Q: The target is a DUF424 domain-containing protein: MTDDEGTDAPADSGLLLTERETEEGLLVSVCDENVLGETFEDGELSLAVTEEFYGGDPASAETVVASLARCDTANLVGSTAVEIAIDQGFVDEANVLDIDGTRHAQLLWM

The starting binder is a nanobody: QVQLQESGGGLVQAGGSLRLSCTTSGFLSSNDVLSWFRQAPGEEREFVGEISVLDILTRYADSVKGRFTISRDNAKNTFYLQMNSLKTEDTAVYYCARGRRWDVEVRLGLYDPWGQGTQVTVSS

Where do they meet?

A: The binder's I56 and T58 in CDR2 and framework Y60 pair backbone to backbone with target A48, S46 and E44, along a strand. CDR1 meets target E23, E24, T73 and N75, while CDR3 reaches target N95, L97 and Q106. Numbering is sequential along each chain. All structures and binding effects here are computed predictions, not laboratory measurements.

Q: Would the binder edits S30N, I56M and W102F be worth keeping together?

A: Yes, predicted binding improves, and this mutant becomes the baseline. N30 gains hydrogen bonds to target E24. M56 still rests on target F53 but loses the backbone bond to A48, and F102 gives up tryptophan's contacts, including hydrogen bonds to target H104 and Q106. The pose also shifts, and no single edit can take the credit.

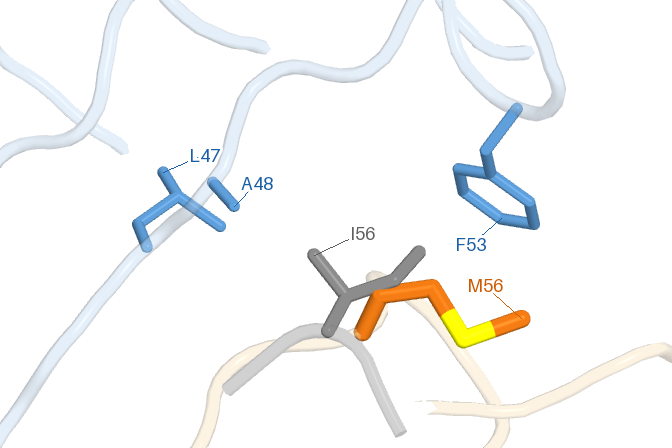
I56M is shown with the old side chain gray, the new one orange, and target L47, A48 and F53 blue. Throughout, dashed lines are the polar contacts of just the one model drawn; the text follows the consensus of the predictions, so the two can differ.

Q: Does L57H in CDR2 strengthen binding?

A: No, predicted binding gets far weaker, so leucine stays. It lies against target L45 and L47, whereas the mutant cannot be placed reliably. Polar histidine probably suits that greasy surface poorly.

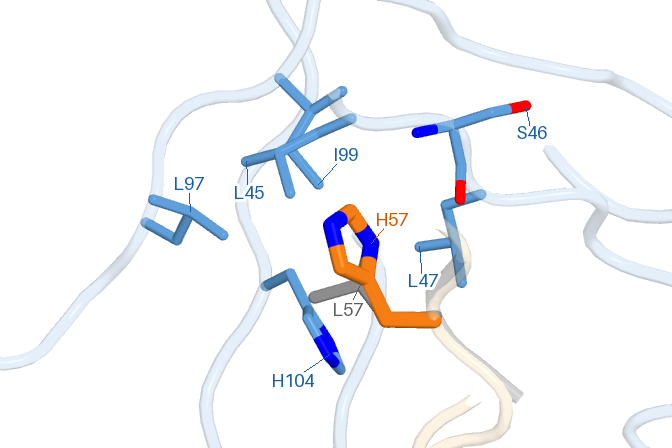
L57H is overlaid on the earlier pose near target L45, L47 and L97.

Q: After T58F, does the binder attach better?

A: Yes, it is predicted to, and F58 joins the baseline. The backbone pairing with target S46 survives, though threonine's extra hydrogen bond goes. Elsewhere, binder N30 bonds to target T22, and binder L54 trades target N75 and Q106 for L27 and F53, so the benefit may be indirect.

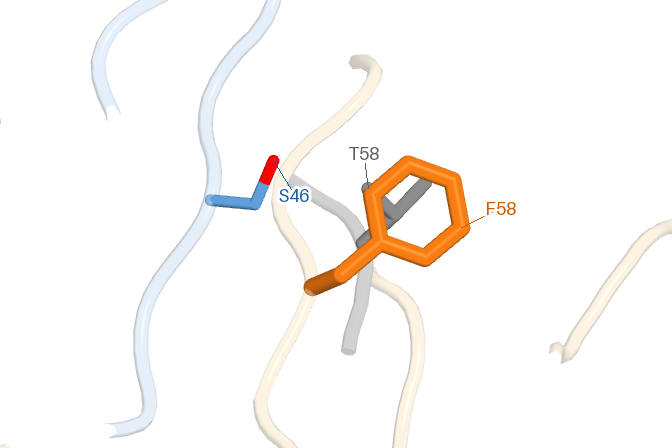
T58F is shown beside target S46.

Q: Do R101P and F102A in CDR3 strengthen or weaken the complex?

A: They weaken it in the prediction, and both are dropped. In the current baseline, F102 sits against target L45 and L97. Alanine holds no lasting contact, and binder V104 loses target N95 and L97. Position 101 is marginal with either residue. Lost hydrophobic bulk or a proline-constrained loop could be responsible.

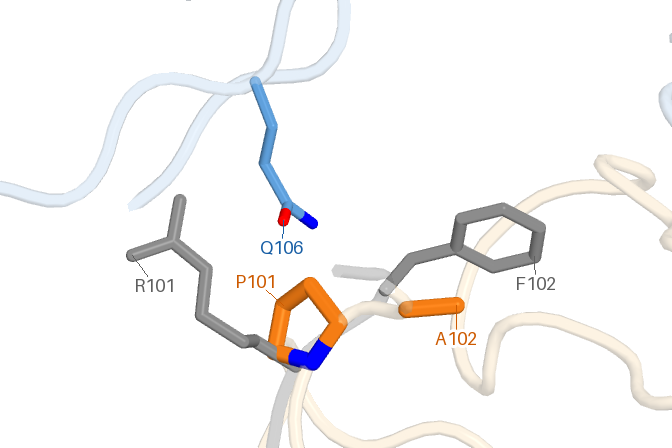
F102A and R101P appear near target Q106, with the old binder overlaid on the new pose.

Q: Would S29G in CDR1 be worth adopting?

A: No, modelled binding declines. Serine hydrogen-bonds to target E24, which glycine only grazes. Losing the hydroxyl or loosening the loop may explain the cost.

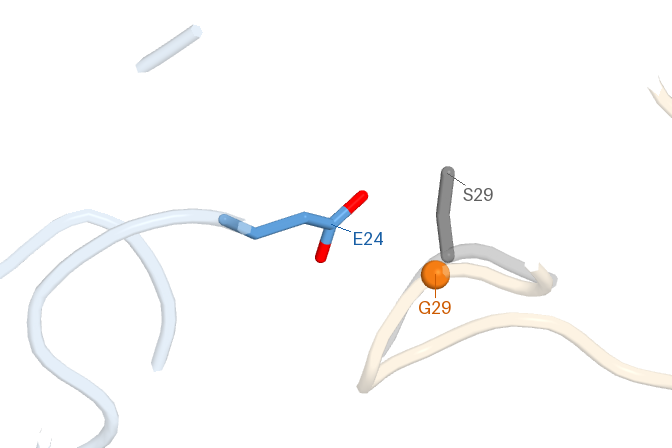
S29G is shown beside target E24.

Q: Does D55E in CDR2 make binding stronger?

A: Yes, predicted binding strengthens, and the edit is kept. Glutamate preserves the hydrogen bonds to target Y54 and H104 and the packing against F53 and Y54, while adding packing against N75 and H104. Its extra methylene probably lets the same charge reach further.

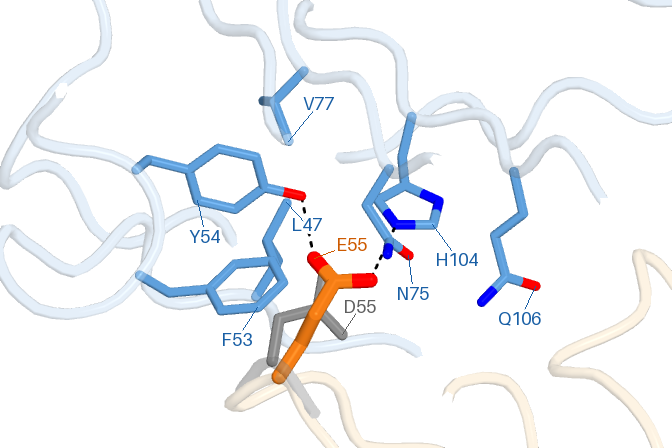
D55E is shown among target F53, Y54, N75 and H104.

Q: With N31S and L54V, does the binder hold on better?

A: Yes, it is expected to, and both enter the baseline. In CDR1, N31's hydrogen bonds to target Q106 and L107 give way to a bond from S31's backbone to Q106, plus packing on target L108. In CDR2, V54 keeps target F53 but releases L27, which binder N30 now touches. Smaller side chains may fit more easily, though their contributions cannot be separated.

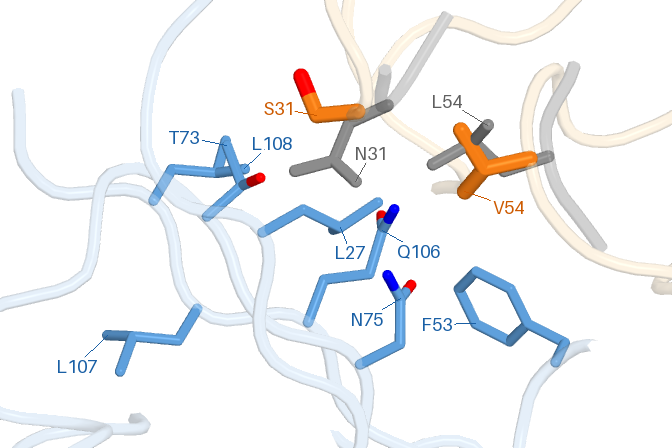
N31S and L54V appear with target L27, F53, Q106 and L108.

Q: Do S29W, S31W and R101H make the complex stronger or weaker?

A: Weaker, by prediction, so none is kept. W29 leans on target E24 and W31 on target T73 and L108, while H101 stays peripheral. However, binder positions 31 and 102 both lose their backbone bonds to target Q106, perhaps because the bulky rings displace the loops.

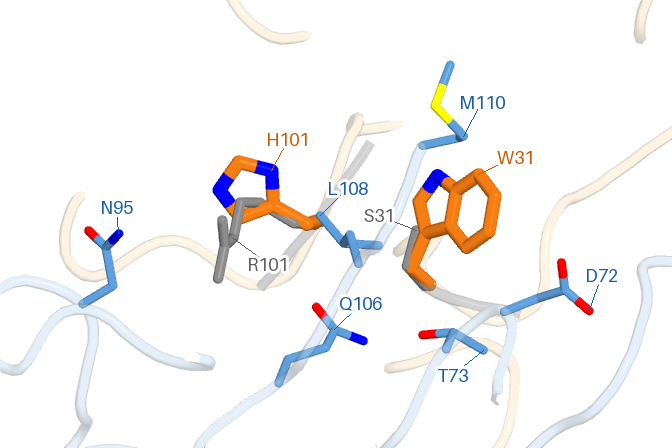
S31W and R101H appear with target T73, Q106 and L108.

Q: Is D103Y in CDR3 worth keeping?

A: Not especially; predicted binding barely changes, so aspartate stays. Either residue only brushes target L97, which suggests the ring finds little to grip.

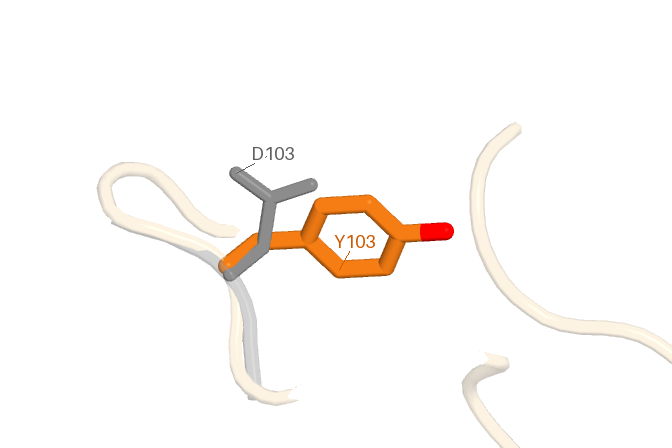
D103Y is shown on the binder alone.

Q: Does F58L strengthen binding?

A: No, computed binding stays about the same, and F58 remains. Leucine loses the ring's packing on target S46 but keeps the backbone bond, which seems to matter more.

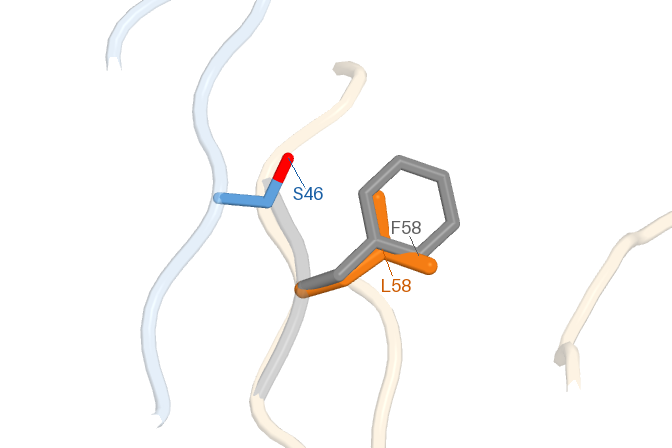
F58L is shown beside target S46.

Q: After S29N, N30D and R101K, does the binder attach better?

A: No, it is predicted to attach less well, and the baseline stands. N29 packs against target E24, and K101 hardly reaches the target. D30 keeps the bond to target T22 and adds contacts, but brings a negative charge close to target E24. Binder S31 also loses its bond to target Q106. Repulsion is plausible, though not isolated here.

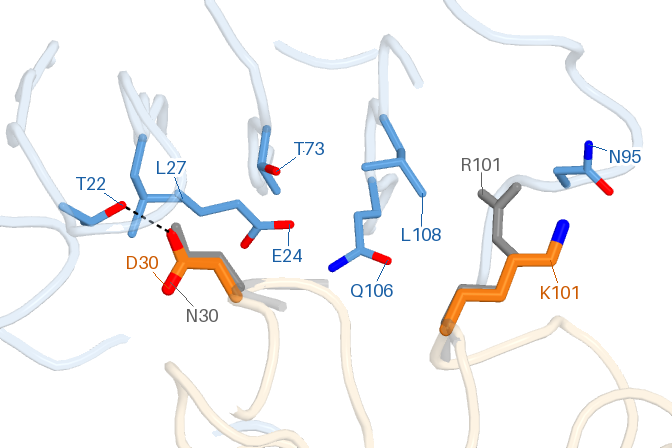
N30D and R101K appear with target T22, E24, L27 and Q106.

Q: Does the reversal F58T strengthen or weaken the complex?

A: Neither, in the prediction, so F58 stays. Packing on target S46 goes, but the backbone bond again persists. Phenylalanine's earlier advantage does not show in this baseline, and the contacts don't explain why.

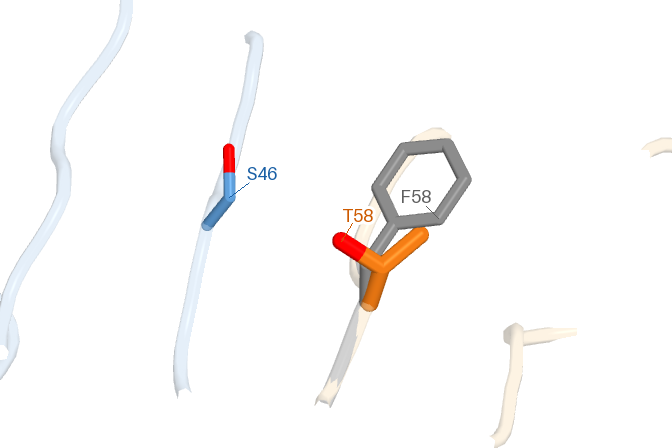
F58T is shown beside target S46.

Q: Would M56L in CDR2 be worth adopting?

A: Not especially; expected binding hardly moves, and methionine stays. Both residues pair with the backbone of target A48 and touch T50. Leucine's added packing on A48 brings no evident benefit.

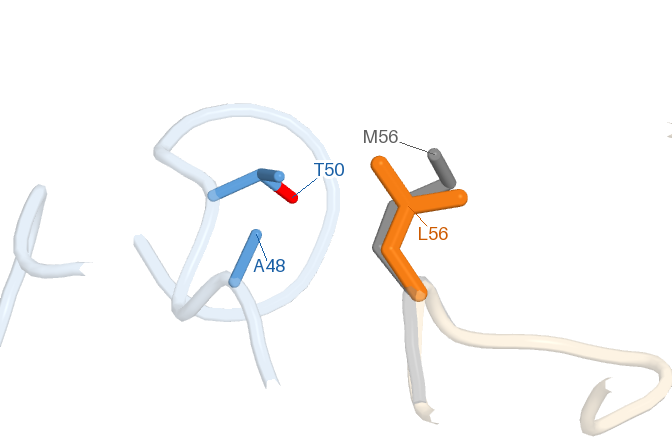
M56L is shown with target A48 and T50.

Q: Does L57K tighten binding?

A: No, modelled binding is far weaker, and the edit is rejected. Leucine now nestles against target L47, L97 and H104, while the lysine mutant has no dependable pose. Burying a charge in this largely hydrophobic patch is probably costly.

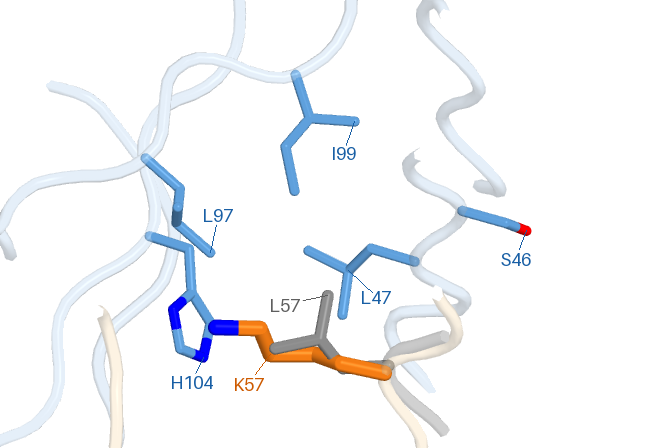
L57K is overlaid on the earlier pose near target L47, L97 and H104.

Q: With R101L, does the binder attach better?

A: No, it is predicted to attach about as before, so arginine stays. Arginine skims target N95, Q106 and L108, and leucine skims only Q106. Binder S31 loses its bond to target Q106 here too, so that loss alone seems tolerable.

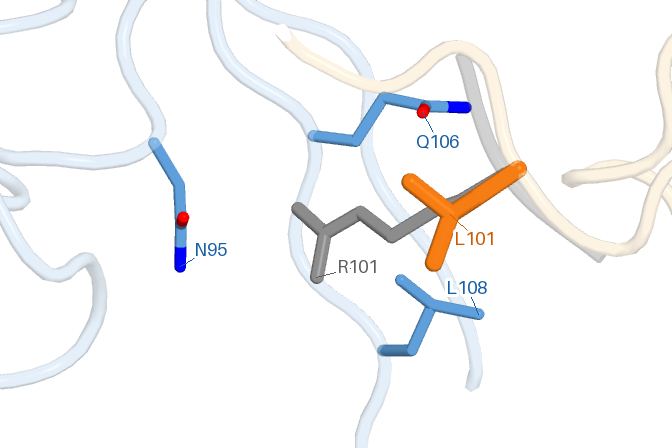
R101L is shown near target N95, Q106 and L108.

Q: Do L57I, R101K and F102D strengthen or weaken the complex?

A: They greatly weaken the predicted complex, and none is kept. No reliable pose remains to preserve L57's contacts or F102's packing on target L45 and L97. Isoleucine's branching may fit poorly, or aspartate may be unwelcome beside those leucines; this mutant cannot tell the causes apart.

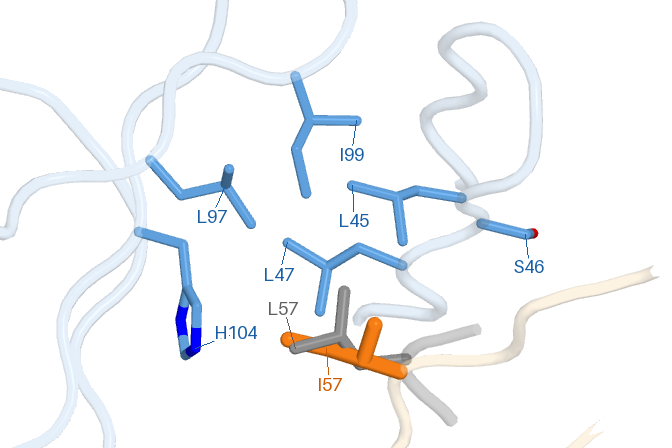
L57I is shown with target L45, L47, L97 and H104.

Q: Would L57T with D103I be worth keeping?

A: No, predicted binding falls sharply, and the baseline holds. T57 merely grazes target S46 and L47, I103 finds no stable partner, and contacts are lost in all three binder loops. Since position 103 tolerates tyrosine, the smaller, more polar residue at 57 is the likelier cause.

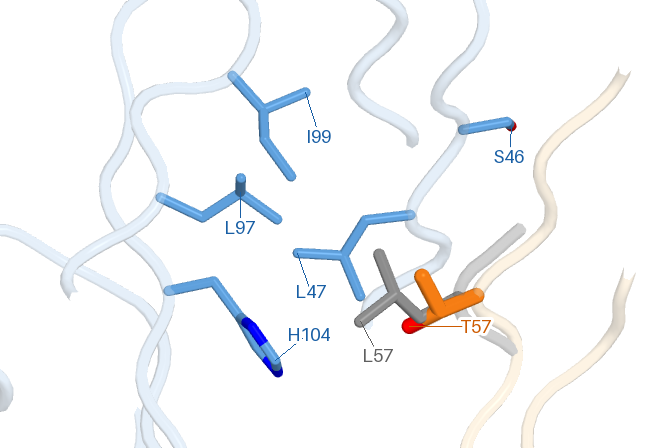
L57T is shown with target S46, L47, L97 and H104.

Q: Which design comes out best overall?

A: The one carrying S30N, N31S, L54V, D55E, I56M, T58F and W102F, which has a confidently modelled interface and is predicted to bind far better than the start: QVQLQESGGGLVQAGGSLRLSCTTSGFLSNSDVLSWFRQAPGEEREFVGEISVVEMLFRYADSVKGRFTISRDNAKNTFYLQMNSLKTEDTAVYYCARGRRFDVEVRLGLYDPWGQGTQVTVSS

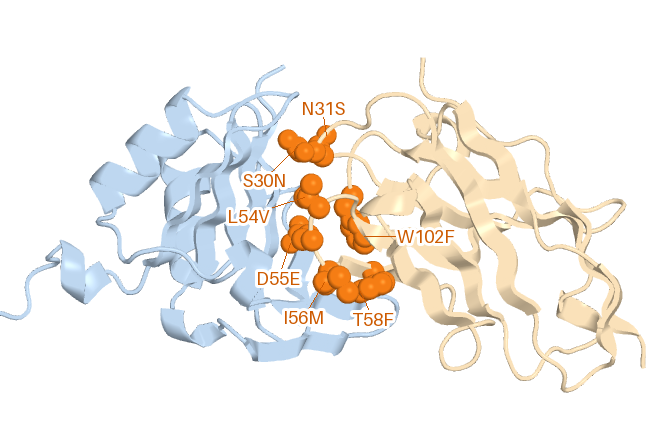
The final complex shows the target in pale blue and the binder in pale orange, with changed side chains as orange spheres.

Q: What does this target want from a binder?

A: The predictions favor backbone pairing from binder positions 56, 58 and 60 to target A48, S46 and E44, with some side-chain freedom at 56 and 58. Most clearly, they favor leucine at 57 against target L47, L97 and H104. Glutamate suits 55, where it bonds to target Y54 and H104, and hydrophobic F102 and V104 cover target L97. Serine beats glycine at 29, while N30, S31, V54 and F102 have support only from combined edits. Positions 101 and 103 appear to contribute little.

The predictions argue against polar or charged residues at 57. Less certainly, because those edits come in groups, they also discourage tryptophans at 29 and 31, an acid at 30 near target E24, and a tiny or acidic residue at 102.